Side-chain replacements in an antibody Fv modelled against a Streptomycetaceae thioredoxin

Target thioredoxin: MMLFTSPTCQPCKRIKPLVLEAFPNTEVVDITAAGSLKKMNQHDVYAVPTLITESGVGYIGEAIVSNFLKENAR

Starting Fv: VH: QVQLLESGGGLVQPGGSLRLSCAASGFTFSVYFMSWVRQAPGKGLEWVSGISENGDDTYYADSVKGRFTISRDNSKNTLYLQMNSLRAEDTAVYYCARPNFPGHFLAQFAYWGQGTLVTVSS VL: QSVLTQPPSASGTPGQRVTISCSGSSSNSGIYFVSWYQQLPGTAPKLLIYKDNKRPSGVPDRFSGSKSGTSASLAISGLQSEDEADYYCSADYFGTMTSVFGGGTKLTVL

The predicted pose of the binder on its target:
Amino acid sequence: MMLFTSPTCQPCKRIKPLVLEAFPNTEVVDITAAGSLKKMNQHDVYAVPTLITESGVGYIGEAIVSNFLKENAR
Amino acid sequence: QVQLLESGGGLVQPGGSLRLSCAASGFTFSVYFMSWVRQAPGKGLEWVSGISENGDDTYYADSVKGRFTISRDNSKNTLYLQMNSLRAEDTAVYYCARPNFPGHFLAQFAYWGQGTLVTVSS
Amino acid sequence: QSVLTQPPSASGTPGQRVTISCSGSSSNSGIYFVSWYQQLPGTAPKLLIYKDNKRPSGVPDRFSGSKSGTSASLAISGLQSEDEADYYCSADYFGTMTSVFGGGTKLTVL
Repeated sequence: MMLFTSPTCQPCKRIKPLVLEAFPNTEVVDITAAGSLKKMNQHDVYAVPTLITESGVGYIGEAIVSNFLKENAR
Repeated sequence: QVQLLESGGGLVQPGGSLRLSCAASGFTFSVYFMSWVRQAPGKGLEWVSGISENGDDTYYADSVKGRFTISRDNSKNTLYLQMNSLRAEDTAVYYCARPNFPGHFLAQFAYWGQGTLVTVSS
Repeated sequence: QSVLTQPPSASGTPGQRVTISCSGSSSNSGIYFVSWYQQLPGTAPKLLIYKDNKRPSGVPDRFSGSKSGTSASLAISGLQSEDEADYYCSADYFGTMTSVFGGGTKLTVL
């Protein structure tokens, strides 16, 4: 699991603890950090928050990520 | 097909108020960050305001902070802009815009309404 | 001030290649994505390029975008008379979570 975030992204701040509770081994990628653009291009990331699963499926935006977490917490 | 339809524009005096609406259809409205973009006659585009998917986070250009309020009603698939203390420089066509993808960032406004004209004049 | 600068005008003849620049300041050189829009007279803007160099479905491949350093560029190859329009760049700045438009470029096809 990879979660792309930004420090100034309020939706990211809300969803990040929920993602880490459900999937503790999630790599959190700060898109403002050096080297992040390479990972964003590798995973075709356009926006934050974006959750990339181990199978490579992308969930974009707080609402979609929240729904994914609800389905996988049951 | 994605459709965005603005309404509520008109003629108003300086210091007056207007409320714009944008009716959305053809997509899941509640998963998209939504924006207002304006264009003064003969001028360029200016991003005005944006709102998160659930309506909890709102963002404004400096030129409208404290005067304009963006909101949404996801049960009605409708985006709103309340404009108060209107000035002559607020005269513009106001567009409702949706990003190409769900998410917070505003780039890639792939879908635009036709716009609604707001004229602020004595 | 807006930090995206475009030339106010550009021109070319049919079949030529034209480029339109979009420049930011170095203080705004954090990670950001550039988009490009075409606006025909009396119409809403149309997205041509997103994420620096990607085309939405339905945009011809004679439109291309690039970004290097603090500059972005829209290239139009095989210029056609219907390409006469206003062109806007925009940038999303992840550090400030803001979006801005450039001032626009009027392209004339001679």

The site spanned target loop residues around C9, I31 and Y46 and helical residues including R14, M40 and E62 to I64. The heavy chain met target R14, Y46 to V48, E62 and I64, while the light chain covered target S6, T8, C9, I31 and the stretch from M40 to Y46. Numbering is sequential along each chain. All structures and binding changes were computed by a model that assessed predicted interfaces; none was measured.

1. Replacement of E to K at heavy position 53 ranked worse than the starting design, which remained the baseline. Heavy E53 had hydrogen-bonded to the backbone of target E62, and the mutant could not be placed reliably. Lysine cannot accept a hydrogen bond as a carboxylate does, which may explain the loss.

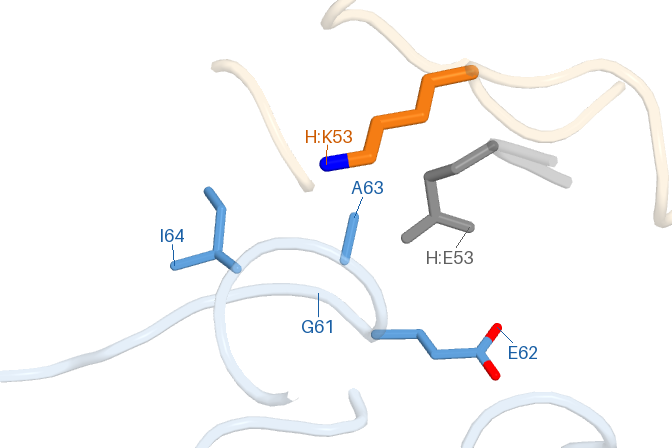
E to K at heavy position 53 beside target G61 to I64, with the old side chain gray, the new one orange and target residues blue. These views use one predicted model apiece and draw its polar contacts as dashes; some don't hold up in repeat predictions, and the text doesn't count them.

2. A mutant combining A to G at heavy position 110, F to G at light position 33 and F to R at light position 94 was a better predicted binder and became the baseline. Light F94 had packed against target I31 and made backbone hydrogen bonds to target S6 and T8; arginine instead bonded to the target I31 backbone and lay against target L37. Light position 33 largely gave up target M40 and Y46, while neighbouring light Y32 gained target L37, M40 and a bond to the V45 backbone, perhaps using the vacated space. Heavy F101 left target Y46, and heavy position 110 had no persistent contact in either form. No single replacement could be credited.

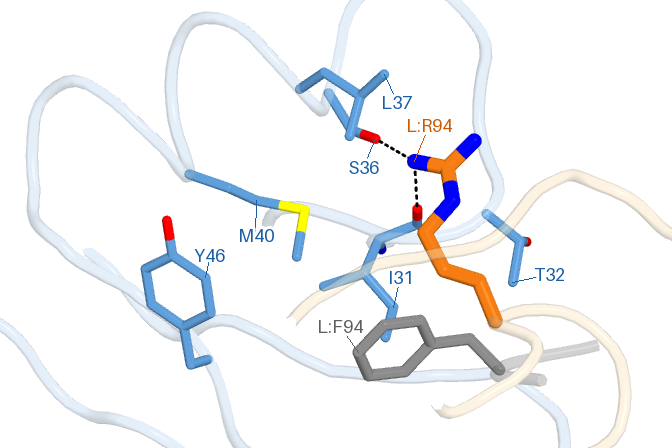
F to R at light position 94, with target I31, T32, L37 and M40.

3. With V to I at heavy position 31, the ranking was essentially unchanged, and the baseline was kept. Packing against target I64 gave way to a glancing contact with target A63, and heavy F105 lost target Y46. The extra methylene brought no evident benefit.

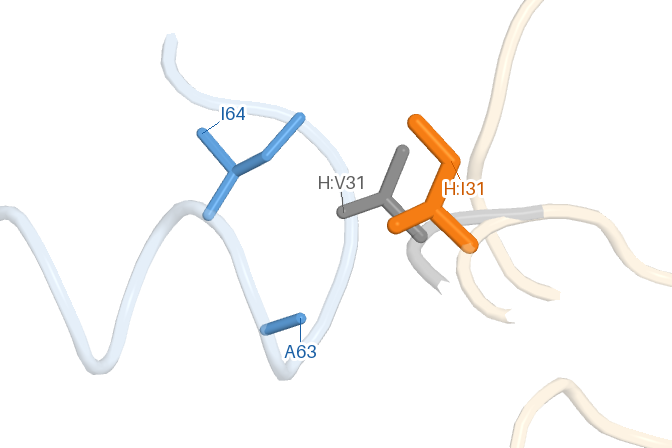
V to I at heavy position 31, with target A63 and I64.

4. Replacement of D to L at heavy position 56 outperformed the baseline in silico and was retained. Aspartate had only grazed target R14, whereas leucine packed against it, probably exploiting the aliphatic stem of the arginine. Hydrogen bonds also appeared from heavy E53 to the target A63 backbone and from heavy N54 to target E62.

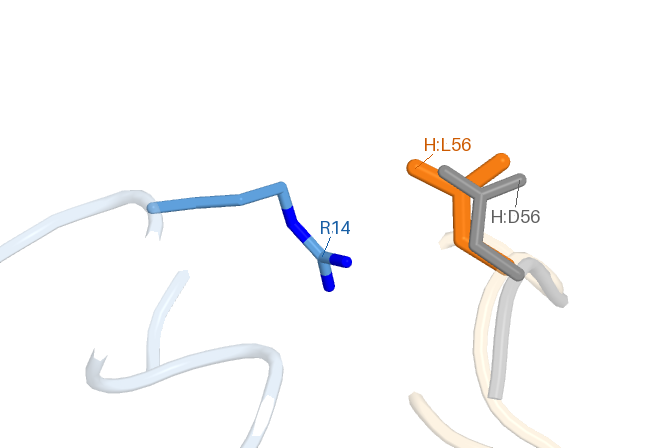
D to L at heavy position 56, with target R14.

5. Together, E to K at heavy position 53, G to M at light position 33 and K to N at light position 51 ranked far worse. No dependable binding mode was obtained. The replacements removed the bonds from heavy E53 to the backbone of target E62 and A63 and the salt bridge from light K51 to target D44, and restored bulk near target Y46. Any of these may have contributed.

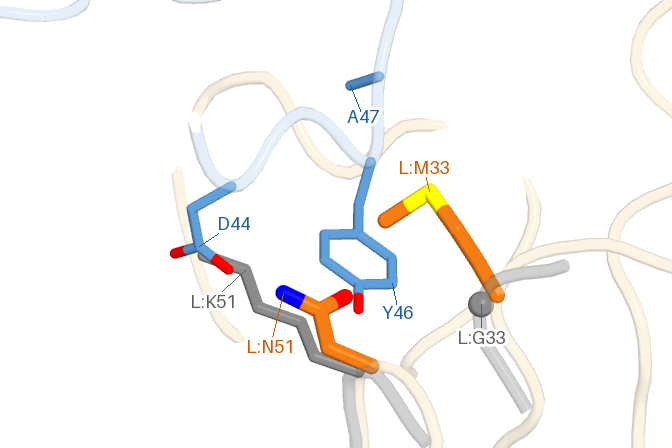
K to N at light position 51 and G to M at light position 33, overlaid on the baseline pose with target D44, Y46 and A47.

6. Heavy-chain replacements of V to I at position 31, S to T at position 52 and L to P at position 106 ranked better, and all were carried forward. Heavy T52 reached target P11, which serine had not held; heavy I31 kept target I64 but not A63; and heavy P106, like the leucine, had no lasting contact. Heavy P102 gained target I60, light I31 gained target T32, and light Y32 exchanged packing on target L37 for a hydrogen bond to target S6. Heavy D57 lost target P11 but also its proximity to the like-charged target E62. Since isoleucine alone had been neutral on an earlier baseline, the threonine methyl or a stiffer loop may have helped, although neither was isolated.

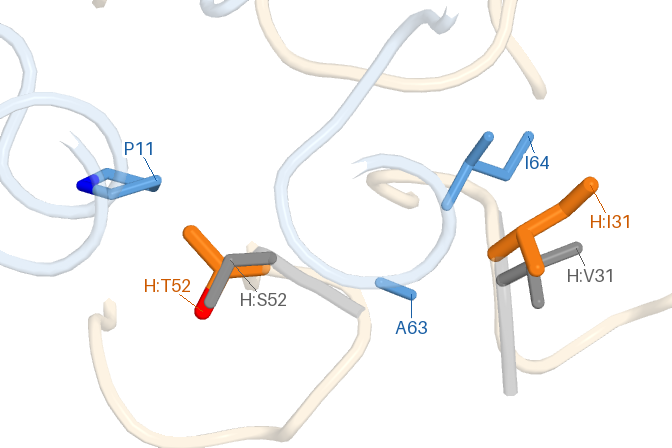
V to I at heavy position 31 and S to T at heavy position 52, with target P11, A63 and I64.

7. Combining I to T at heavy position 31, K to R at light position 54 and M to A at light position 97 gave a poorer predicted binder. Heavy T31 still met target I64, and light R54 added a salt bridge to target D44 and a hydrogen bond to target Y46. Heavy H104 and light I31 also gained packing. However, light position 97 lost target T8 and light Y32 lost its bond to target S6, which may have outweighed the gains.

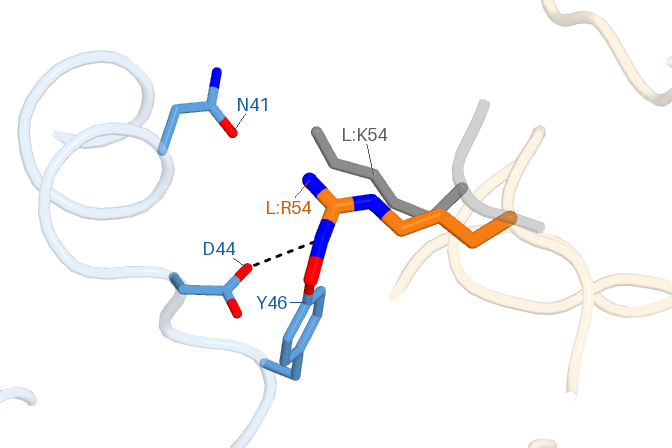
K to R at light position 54, with target N41, D44 and Y46.

8. The framework replacement Y to I at light position 50 ranked better and entered the baseline. Both side chains packed against target Y46, so the contacts did not explain the gain. A compact aliphatic group may simply have fitted better beside that ring.

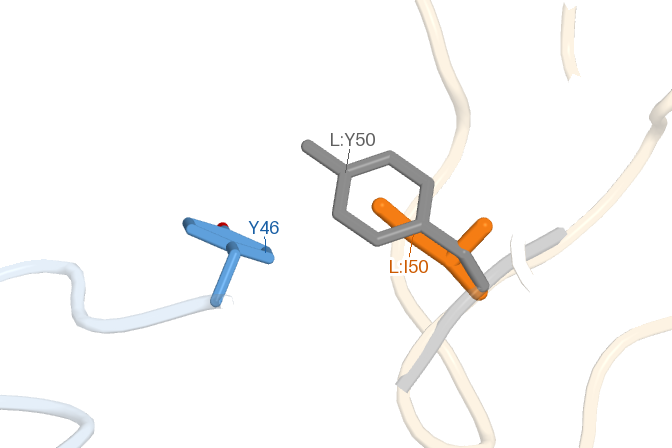
Y to I at light position 50, with target Y46.

9. With F to L at heavy position 101, the mutant was a far poorer predicted binder. Phenylalanine had rested against target Y46, while leucine only brushed target I60. Light I31 also lost target T32, and light Y32 lost target S6. Hydrophobicity alone appeared insufficient, suggesting a need for the ring's reach or flat face.

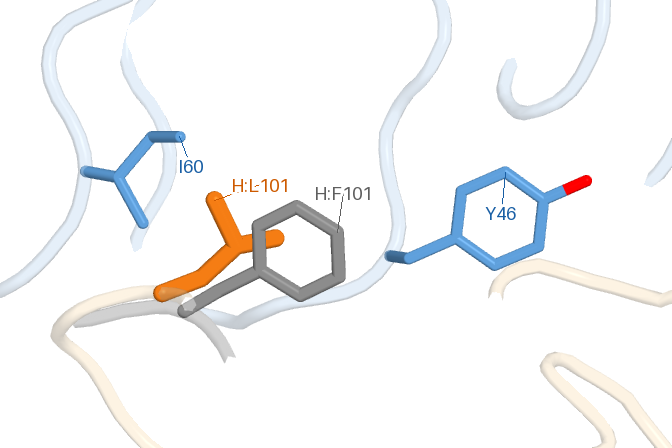
F to L at heavy position 101, with target Y46 and I60.

10. Replacement of G to T at light position 95 underperformed in silico. Glycine had skimmed target T8, and threonine added only a marginal contact with target T32. Meanwhile light I31 lost that residue and light Y32 lost target S6, so the branched side chain may have displaced the neighbouring loop.

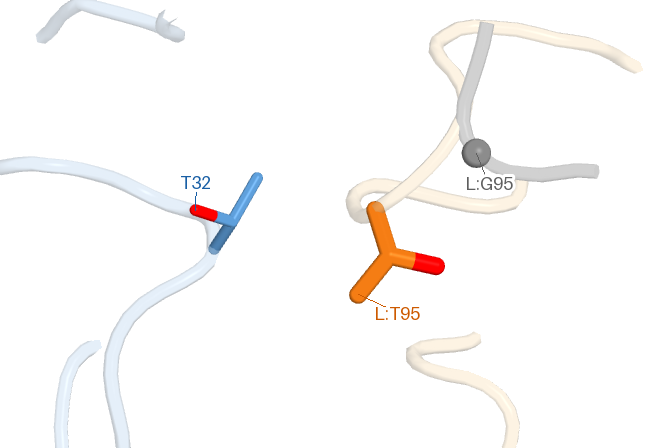
G to T at light position 95, with target T32.

11. Light-chain replacements of I to V at position 31, I to K at position 50 and G to L at position 95 ranked far worse. Light V31 no longer held target T32, nor light K50 target Y46, although light L95 engaged target T8 and T32. Heavy F105 traded packing on target Y46 and A47 for backbone hydrogen bonds to target A47 and V48. Disturbed nonpolar packing around target Y46 was a plausible cause, despite a new contact there from heavy P106.

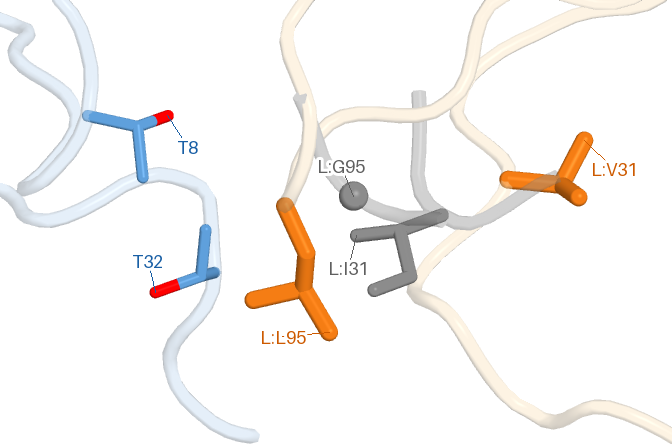
G to L at light position 95 and I to V at light position 31, with target T8 and T32.

12. The mutant carrying I to F at heavy position 31, P to M at heavy position 102 and K to N at light position 51 greatly underperformed in silico. Both heavy positions kept target I64, but methionine lacked the proline's contact with target I60. Light N51 stayed against target Y46 without bonding to the target V45 backbone, perhaps being too short. Heavy T52 also lost target P11, and heavy E53 lost target A63. These effects could not be separated.

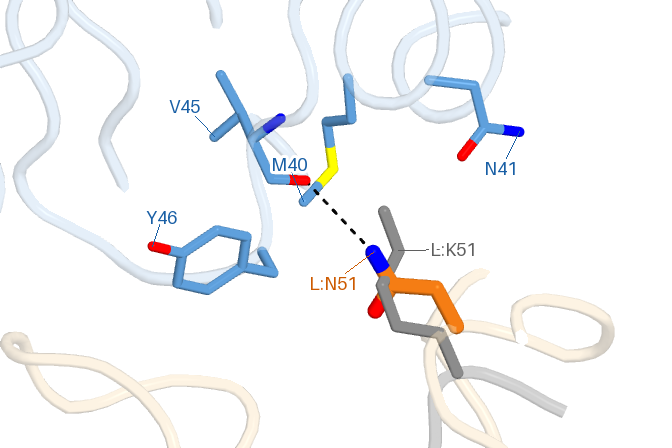
K to N at light position 51, with target M40, N41, V45 and Y46.

13. Replacements of D to S at heavy position 57, G to N at heavy position 103 and K to D at light position 51 produced a much poorer predicted binder. Its placement was uncertain, leaving only the old contacts as a guide. Serine removed the charge that had paired with target R14, asparagine may have crowded the space between target A47, V48, I60 and G61, and aspartate could not donate the lysine's hydrogen bond to target V45.

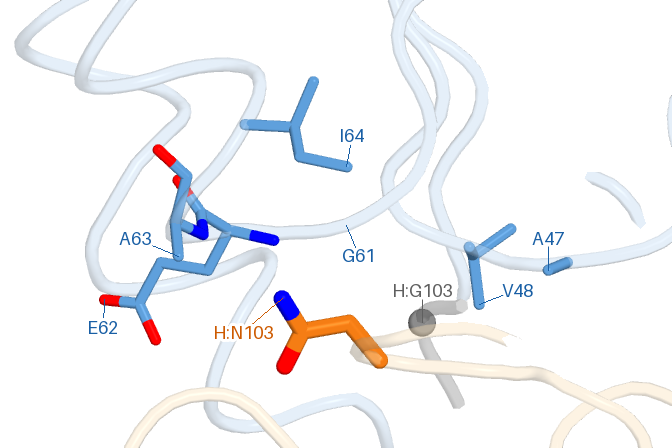
G to N at heavy position 103, with target A47, V48 and G61 to I64.

14. With H to M at heavy position 104, Y to S at light position 32 and K to F at light position 54, the Fv ranked far worse. Heavy M104 preserved the backbone pairing with target V48 and added target P11, and light F54 packed more fully against target Y46. Light S32, however, lost the tyrosine's contacts with target S6, I31 and T32, making it the likeliest, though unproven, cause.

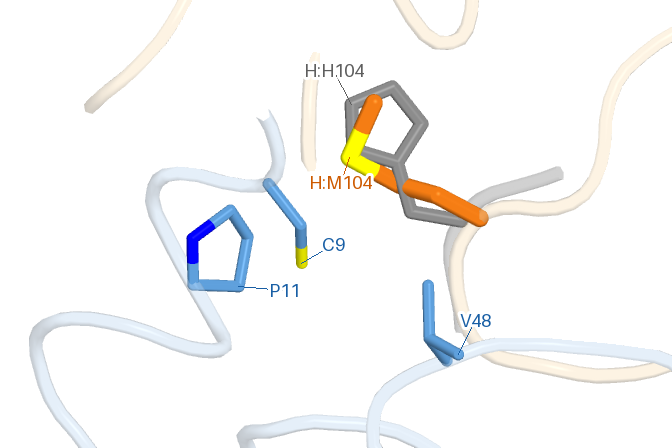
H to M at heavy position 104, with target C9, P11 and V48.

15. A combination of I to W at heavy position 31, P to L at heavy position 102 and G to H at light position 95 underperformed by a wide margin in silico. Tryptophan retained target I64, leucine held target I60 but not I64, and histidine still only grazed target T8. Light I31 gained packing, but heavy E53 lost target A63 and heavy F105 lost target I31. The added bulk may have shifted the heavy-chain loops.

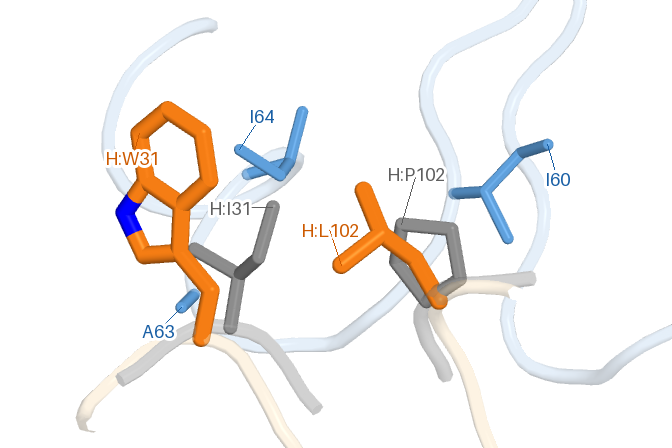
P to L at heavy position 102 and I to W at heavy position 31, with target I60, A63 and I64.

16. Replacement of Y to G at light position 32 ranked worse. The hydrogen bond to target S6 and packing against target S6, I31 and T32 disappeared, leaving a faint contact with target M40. This supported a contribution from the tyrosine itself.

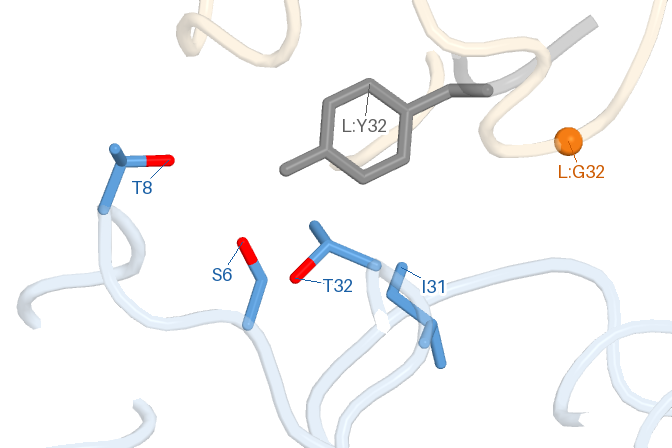
Y to G at light position 32, with target S6, T8, I31 and T32.

Mutant 8, which also carried the replacements of mutants 2, 4 and 6, was the best design overall. It ranked far better than the start, and its interface was predicted with confidence.

Final Fv: VH: QVQLLESGGGLVQPGGSLRLSCAASGFTFSIYFMSWVRQAPGKGLEWVSGITENGLDTYYADSVKGRFTISRDNSKNTLYLQMNSLRAEDTAVYYCARPNFPGHFPAQFGYWGQGTLVTVSS VL: QSVLTQPPSASGTPGQRVTISCSGSSSNSGIYGVSWYQQLPGTAPKLLIIKDNKRPSGVPDRFSGSKSGTSASLAISGLQSEDEADYYCSADYRGTMTSVFGGGTKLTVL

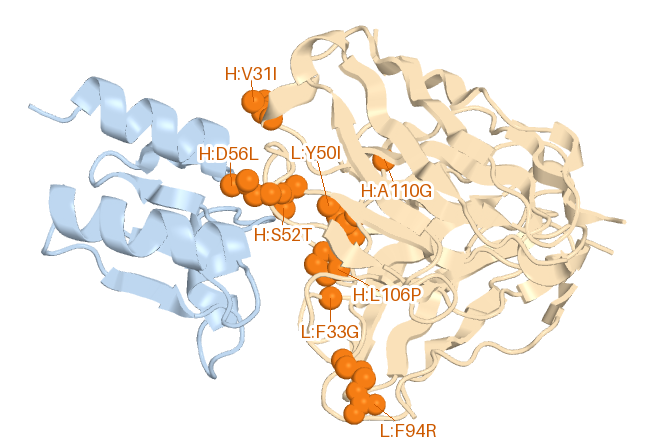
The final complex, with the target pale blue, the Fv pale orange and side chains that differ from the start as orange spheres.

The predictions favoured nonpolar packing around target Y46, with an aromatic ring at heavy position 101 and isoleucine at light position 50, alongside heavy F105 and the hydrogen-bonding light K51. They also favoured tyrosine at light position 32 against target S6, I31 and T32, an acceptor at heavy position 53 for the backbone of target E62 and A63, and leucine at heavy position 56 against target R14, beside the heavy D57 salt bridge. Support for heavy T52, P102 and G103 and light G33, K51 and R94 came only from combined replacements. Features to avoid were lysine at heavy position 53, leucine at heavy position 101 and truncation of light Y32. Larger residues at light position 95 also fared poorly, as did, less conclusively, aromatics at heavy position 31.